# Substitutions in a nanobody modelled against a HEAT repeat protein

The target is a HEAT repeat domain-containing protein, and the sequence used may represent a single domain of it. The site examined combines several helices with neighbouring loops, including the N-terminal segment.

Target sequence: MPDNVGSWKPGPRVTELLFVDFDGLTADPDDVISDGLDGGYRERTKALREVLRDPGEDPAGRFLACVALTRWGDPVGYETVVQGAGSPESVPWRGAAYDRLYGHDDTFGVLADAVGDSSDMVEERGTADQRLEAAASLLNVADRVPFDRHISSLLHQDVVAACPDVIKATVARGVVRLTEESPRHDLGLQLALLIEAVGRVDRSWSEEAACHLAAAHPGERALKELSADRDGLPLG

The binder is a 116-residue nanobody (VHH), which initially has no reliable modelled placement on the target.

Starting sequence: QVQLVESGGGLVRTGGSLRLSCAASGSISGGYRFKWYRQAPGLQREWIATIKIPLWIYYASSVEGRFTGSRENEETVYLYLNNLEPEDTAVYYCEVKHRGGRPSYWGQGTQVTVSS

The two are predicted to dock like this:
Amino acid sequence: MPDNVGSWKPGPRVTELLFVDFDGLTADPDDVISDGLDGGYRERTKALREVLRDPGEDPAGRFLACVALTRWGDPVGYETVVQGAGSPESVPWRGAAYDRLYGHDDTFGVLADAVGDSSDMVEERGTADQRLEAAASLLNVADRVPFDRHISSLLHQDVVAACPDVIKATVARGVVRLTEESPRHDLGLQLALLIEAVGRVDRSWSEEAACHLAAAHPGERALKELSADRDGLPLG
Amino acid sequence: QVQLVESGGGLVRTGGSLRLSCAASGSISGGYRFKWYRQAPGLQREWIATIKIPLWIYYASSVEGRFTGSRENEETVYLYLNNLEPEDTAVYYCEVKHRGGRPSYWGQGTQVTVSS
């Protein structure tokens, strides 16, 4: 079965909402989402919520609706991210964004970017707590779900300050998984990035966790991150 | 600085096919996406496809089902143009754009001409 290369076609509703910009011109959805930040999101949010909640709509279209709503700081977007993180094997859009170069499902990484990037919307939308909950939910599954470097998009100061125990627990489970399994994605890299982030609020934990991760044979990218982070942290 | 080179354009009969390529000369990784546009004489430039790194591909409705994008590596993408019609005659452009919207780099374009 071919990966999602070259064959997906948005339905009419998703086309109108995410492939036509606010001047009526054909555009890609990343540009439509970015342009919507200026207030255009208000015109499309209700319809995108309907797309997201419609089980008859194509899963990739529902995924894009979730990305847009989340990037715009919408509570339905954040709620959907939380639900998906609670049952990652059951999300209707599993595989809709596959990374052919590194061989993993990239949909949670894209949602992590949307949650992280939406920090600029939450004051206007009144959804700062919902964003923190969505971020915590994604961080809580980072021992099981591929994010690669997208995990860093979640690691804003406010998220790390609010969720250090969630991150620490995820790192602990992830190190165990590395010693007992051979994950198909670069789990070690994700854990190294999490450890570095918590080091900003708990240096002694971070130093100990880095040693545990290094001993678990986390892979070259993870070791490179741990080495760079330790250069920035005095040992003595 | 990133420089882009499009190639693969040419003259083809109605119903024919071409493969366009866009190659970046600098190192680009994570966060960059390739976009394809076209511009027919007297018309505005039209977005037609986006190929994300390392993600999936979006198509404009005007080309869906006929054009197929693919990616060879982090620096090179293709656009397969199938079932070409005279209305597809245009200069085809490649743009490389970071997820944050800057920087953005453009190629010089490659001419596609579809004859009856």

All structures and outcomes come from computational prediction and scoring, and none is confirmed by experiment. Each variant is built on, and compared with, the template, meaning the best design up to that point. Substitutions are always in the binder, and numbering runs sequentially along each chain rather than following an antibody scheme.

## CDR1

K35Y ranks about the same as the starting design. Neither the lysine nor the tyrosine version settles into a dependable pose, so no contacts can be compared, and the template stays as it is.

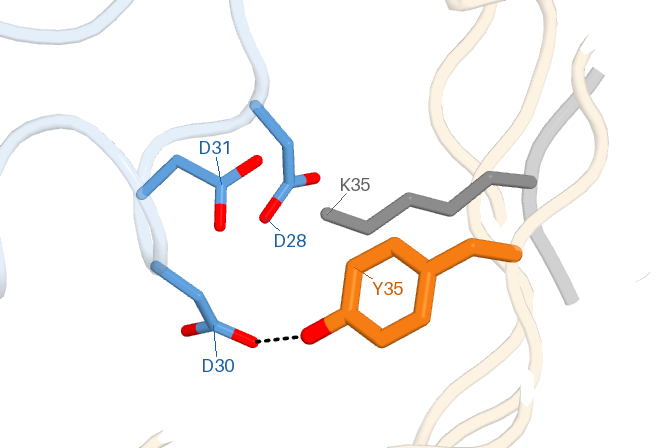
K35Y beside target Asp28, Asp30 and Asp31, with the old side chain in gray, the new one in orange and target residues in blue. Throughout, dashed lines are the polar contacts of just the one model drawn; a bond that most other predictions lack is treated as absent in the text.

G30Y is superior by the score and becomes the template. The binder now has a defined position, in which its Tyr30 hydrogen-bonds to target Asp99 and rests against Tyr102, Asp148 and His150. Glycine has no side chain, so the added ring plausibly gives the loop a surface to dock with.

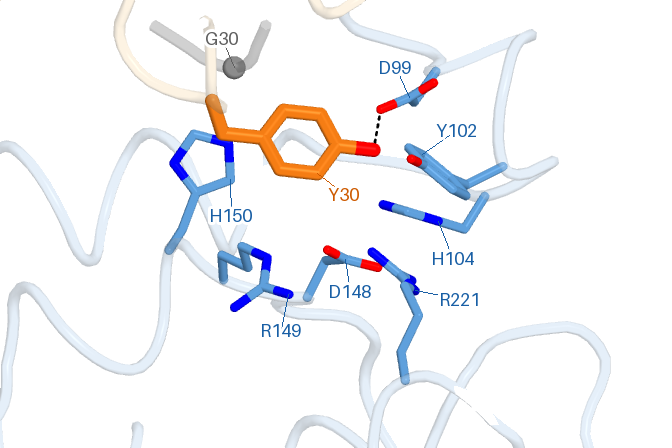
G30Y with target Asp99, Tyr102, Asp148, His150 and nearby residues.

## The CDR2 surface

With Y58W, the modelled interface improves greatly. Binder Tyr58 lies against target Trp8, Phe19 and Pro29, and tryptophan keeps these partners while also reaching Asp28, Asp30 and Leu64. The larger indole appears to cover this mostly hydrophobic patch more fully. The gain comes even though binder Tyr30 leaves target Tyr102 and Asp148, and binder Pro54 leaves target Ala97. Trp58 is carried forward.

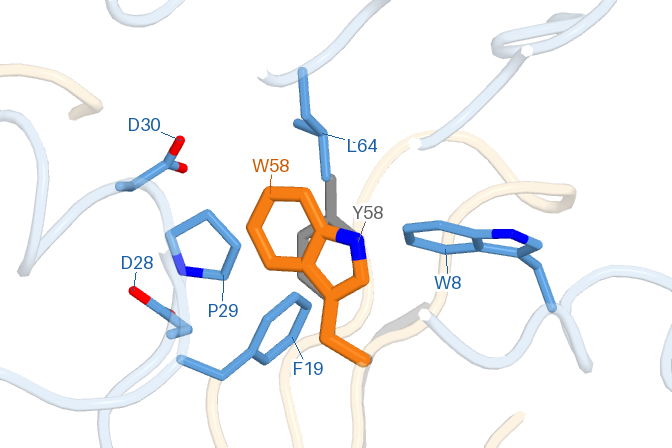
Y58W among target Trp8, Phe19, Asp28, Pro29, Asp30 and Leu64.

L55F combined with W58Y ranks far worse. Binder Leu55 contacts target Val5, Tyr98 and Arg100, of which phenylalanine retains only Arg100. The restored Tyr58 no longer reaches target Asp28 or Asp30. The preceding variant makes the loss of tryptophan a likely contributor, although the share due to Phe55 is unresolved.

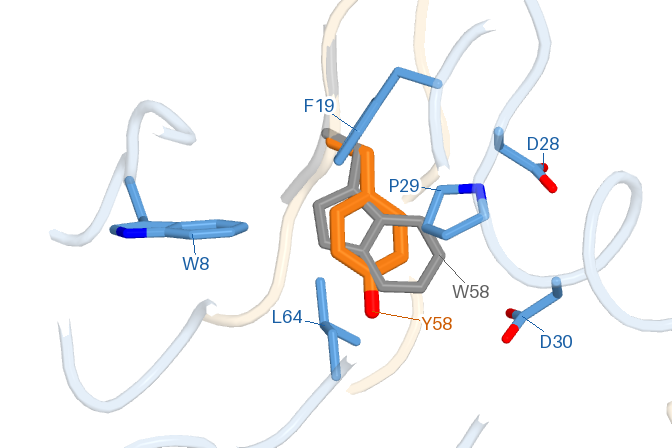
W58Y with target Trp8, Phe19, Pro29, Leu64 and neighbouring aspartates.

## CDR3 and the other loops

K97R leaves the score essentially level, and the template keeps its lysine. Either side chain at this CDR3 position forms a salt bridge with target Asp31, suggesting that the charge matters more than the group carrying it. An additional bridge from binder Arg33 to target Asp28 brings no evident benefit.

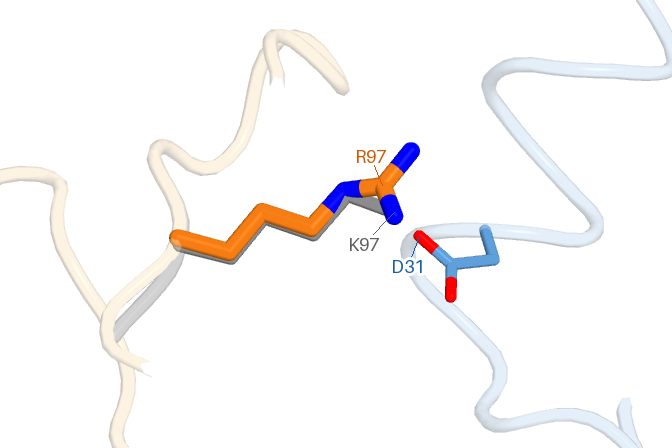
K97R next to target Asp31.

The pair L55M and R99D is far inferior by the score. In the template, binder Arg99 forms salt bridges with target Asp113 and Asp117 and a hydrogen bond with Ser153. Aspartate gives these up and places a negative charge near target Asp30, while Met55 only grazes target Val5. Charge repulsion is a plausible cause, but this variant cannot separate the two substitutions.

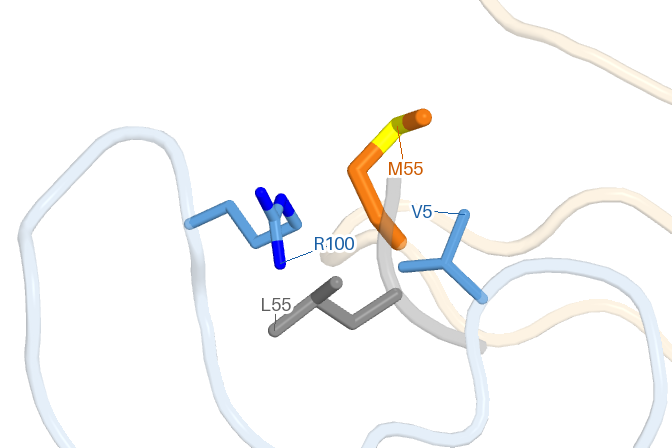
L55M near target Val5 and Arg100, with the old binder laid onto the new pose.

Y30F together with L55F makes no appreciable difference and is not retained. Binder Phe30 sits against target Arg149 and His150 just as Tyr30 does, so the hydroxyl seems dispensable here. Phe55 keeps target Val5 and Arg100 but loses Tyr98. Its apparent tolerance points further toward W58Y as the cause of the earlier decline.

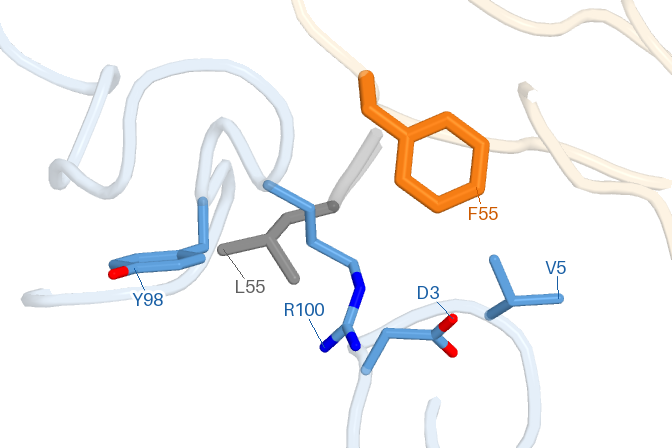
L55F with target Asp3, Val5, Tyr98 and Arg100, with the old binder laid onto the new pose.

The modelled interface deteriorates with K35I and I57T. Binder Lys35 bridges target Asp28 and Asp31, whereas uncharged isoleucine merely brushes Asp28. Position 57 stays peripheral, with faint contact to target Asn4 before and to Asn4, Val5 and Gly6 after. The lost salt bridges are the likelier explanation, and a new one between binder Arg33 and target Asp28 does not restore the ranking.

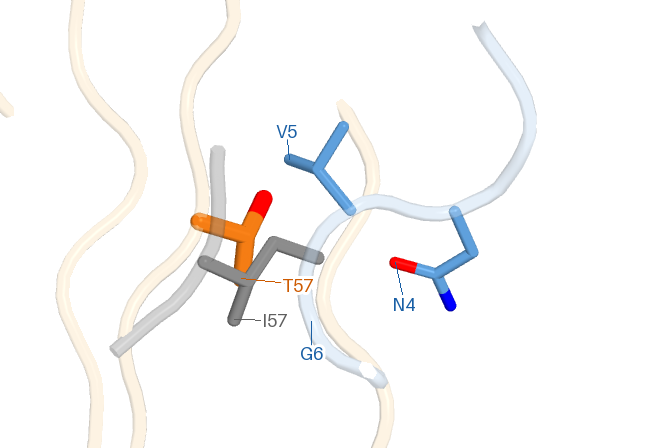
I57T beside target Asn4, Val5 and Gly6.

K35R with W58M ranks far worse, and the model no longer places the binder with confidence. The pair alters both the lysine at target Asp28 and Asp31 and the ring on the hydrophobic patch. Without a reliable pose, neither substitution can be singled out.

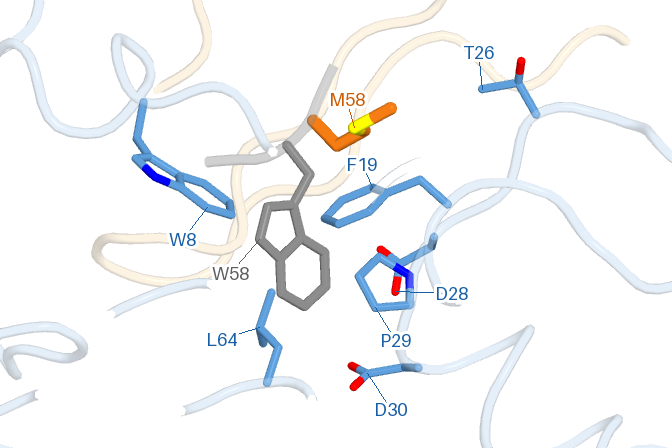
W58M with target Trp8, Phe19, Pro29, Leu64 and surrounding residues.

R99F alone is far inferior to the template. Phenylalanine cannot reproduce the arginine's bonds to target Asp113, Asp117 and Ser153, and only skims Asp30 and Asp113. Bulk without charge appears to be a poor match for this acidic surface.

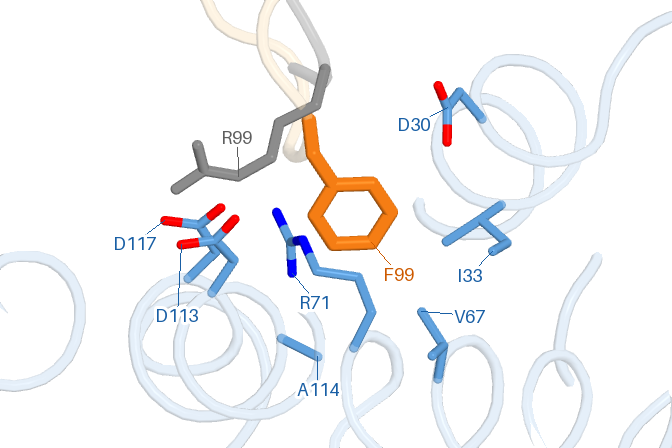
R99F with target Asp30, Asp113, Asp117 and their neighbours.

R99N with G100S also ranks worse. Binder Asn99, shorter and neutral, trades the arginine's interactions for marginal contact with target Asp30. Gly100 lightly touches target Ser34, and its replacement has no consistent partner. The serine's effect is not isolated, but every variant lacking Arg99 declines, consistent with a need for a long, positive side chain.

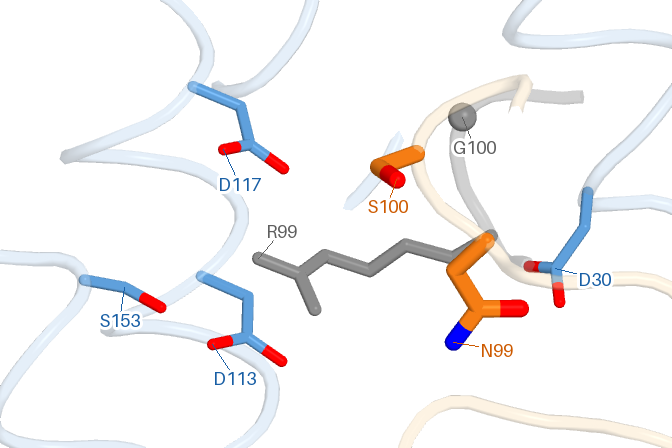
R99N and G100S with target Asp30, Asp113, Asp117 and Ser153.

## Around target Asp28

T50P causes the modelled interface to deteriorate sharply. Binder Thr50, in CDR2, lies against target Asp28 and hydrogen-bonds to it, while proline makes only slight contact. The pose also shifts, separating binder Trp47 from target Ala27, Leu55 from Arg100, and Trp58 from Trp8. Proline cannot donate a hydrogen bond and restricts the backbone, and either property may underlie the disruption.

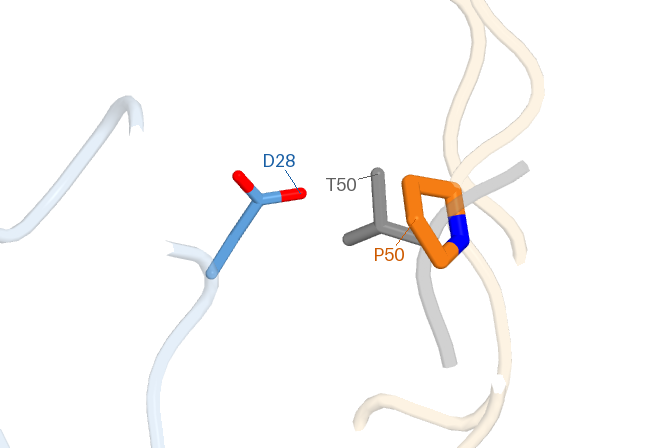
T50P beside target Asp28.

On its own, K35R ranks far worse. Arginine preserves the salt bridges to target Asp28 and Asp31, but binder Lys97 loses its bridge to Asp31. Meanwhile, binder Tyr30 regains target Tyr102 and Asp148, and binder Trp56 gains target Ala96. The larger guanidinium group may crowd Lys97, though the contacts do not fully explain so large a drop. This substitution could also account for part of the decline seen alongside W58M.

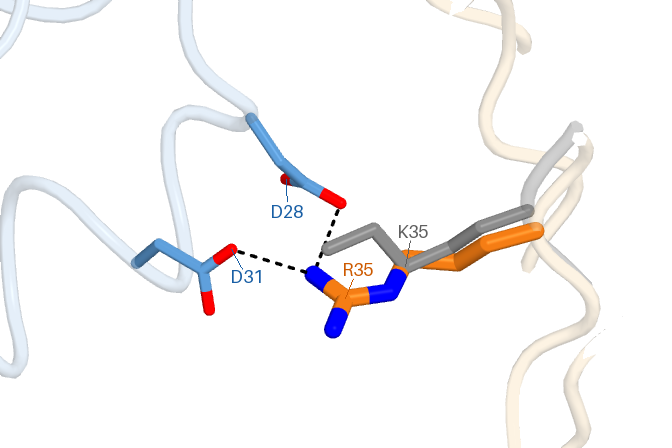
K35R with target Asp28 and Asp31.

## The tip of CDR2

L55M alone scores on a par with the template, which remains unchanged. Methionine exchanges the leucine's packing on target Val5, Tyr98 and Arg100 for glancing contact with Ala97, Tyr98 and Asp99. That packing therefore seems to contribute little, and R99D becomes the probable source of the loss in the earlier pair.

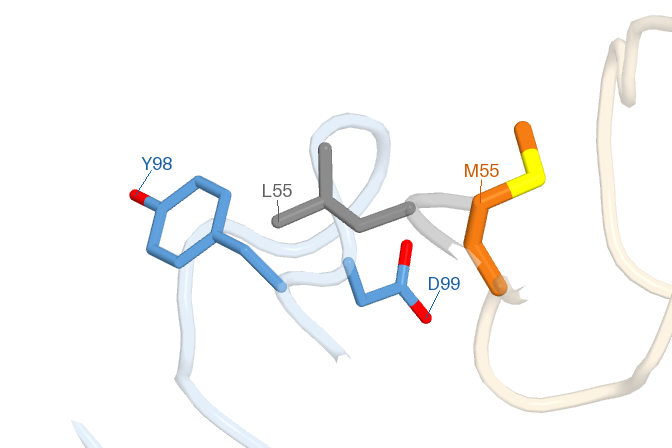
L55M near target Tyr98 and Asp99, with the old binder laid onto the new pose.

With P54N and L55G, the modelled interface improves, and both are adopted. Binder Pro54 simply rests on target Asp99. Asn54 keeps that contact, adds a backbone-to-backbone hydrogen bond with it, and both touches and hydrogen-bonds to target Asp106. Gly55 gives up the leucine's packing and only brushes target Val5 and Tyr98. Elsewhere, binder Arg33 bridges to target Asp28, Trp56 reaches target Trp8, and framework Arg71 meets target Leu101. Replacing proline frees a backbone NH, and glycine may let the turn adjust, but their separate contributions are unknown.

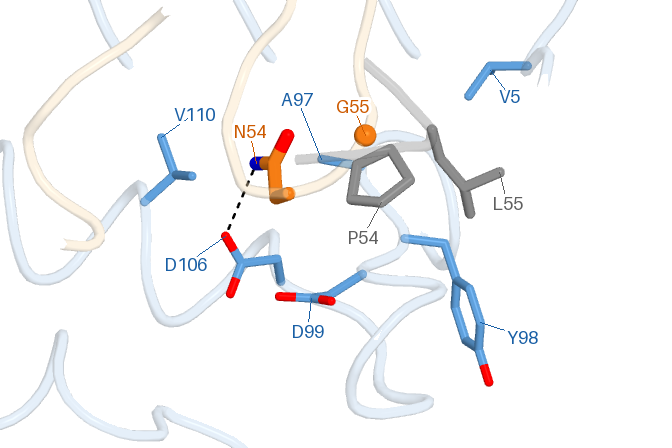
P54N and L55G with target Val5, Tyr98, Asp99, Asp106 and nearby residues, with the old binder laid onto the new pose.

## The resulting complex

This last variant is the best overall. It carries G30Y, P54N, L55G and Y58W, ranks far better than the starting design, and has a confidently predicted interface.

Final sequence: QVQLVESGGGLVRTGGSLRLSCAASGSISYGYRFKWYRQAPGLQREWIATIKINGWIWYASSVEGRFTGSRENEETVYLYLNNLEPEDTAVYYCEVKHRGGRPSYWGQGTQVTVSS

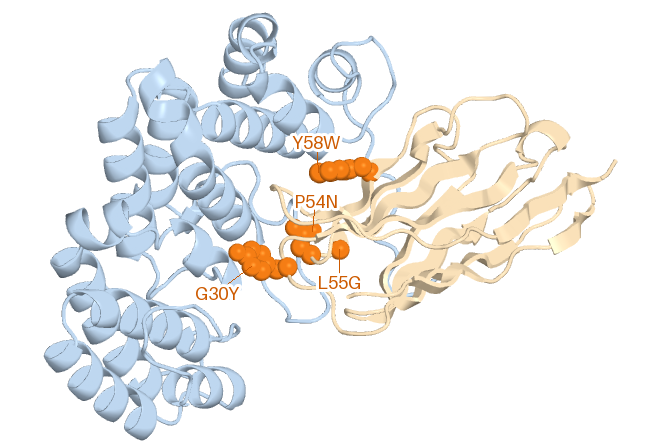
The whole final complex, with the target in pale blue, the binder in pale orange and side chains that differ from the start as orange spheres.

## What the target asks of a binder

The predictions favor aromatic coverage of the target's hydrophobic patch. Tryptophan at binder position 58 covers target Trp8, Phe19, Pro29 and Leu64, flanked by binder Trp47 and Trp56, neither of which is varied here. Position 30 benefits from a ring against target Arg149 and His150, with phenylalanine apparently as acceptable as tyrosine.

They also favor positive side chains facing the target's aspartates. Binder Arg33, Lys35, Lys52 and Lys97 surround target Asp28, Asp30 and Asp31, while binder Arg99 engages target Asp113 and Asp117. Position 97 accepts lysine or arginine, but position 35 prefers lysine. In CDR2, the preferred arrangement is Thr50 hydrogen-bonded to target Asp28, with an Asn54–Gly55 turn against target Asp99 and Asp106.

The predictions argue against a smaller residue at binder position 58, a neutral or acidic one at 99, proline at 50 and arginine at 35.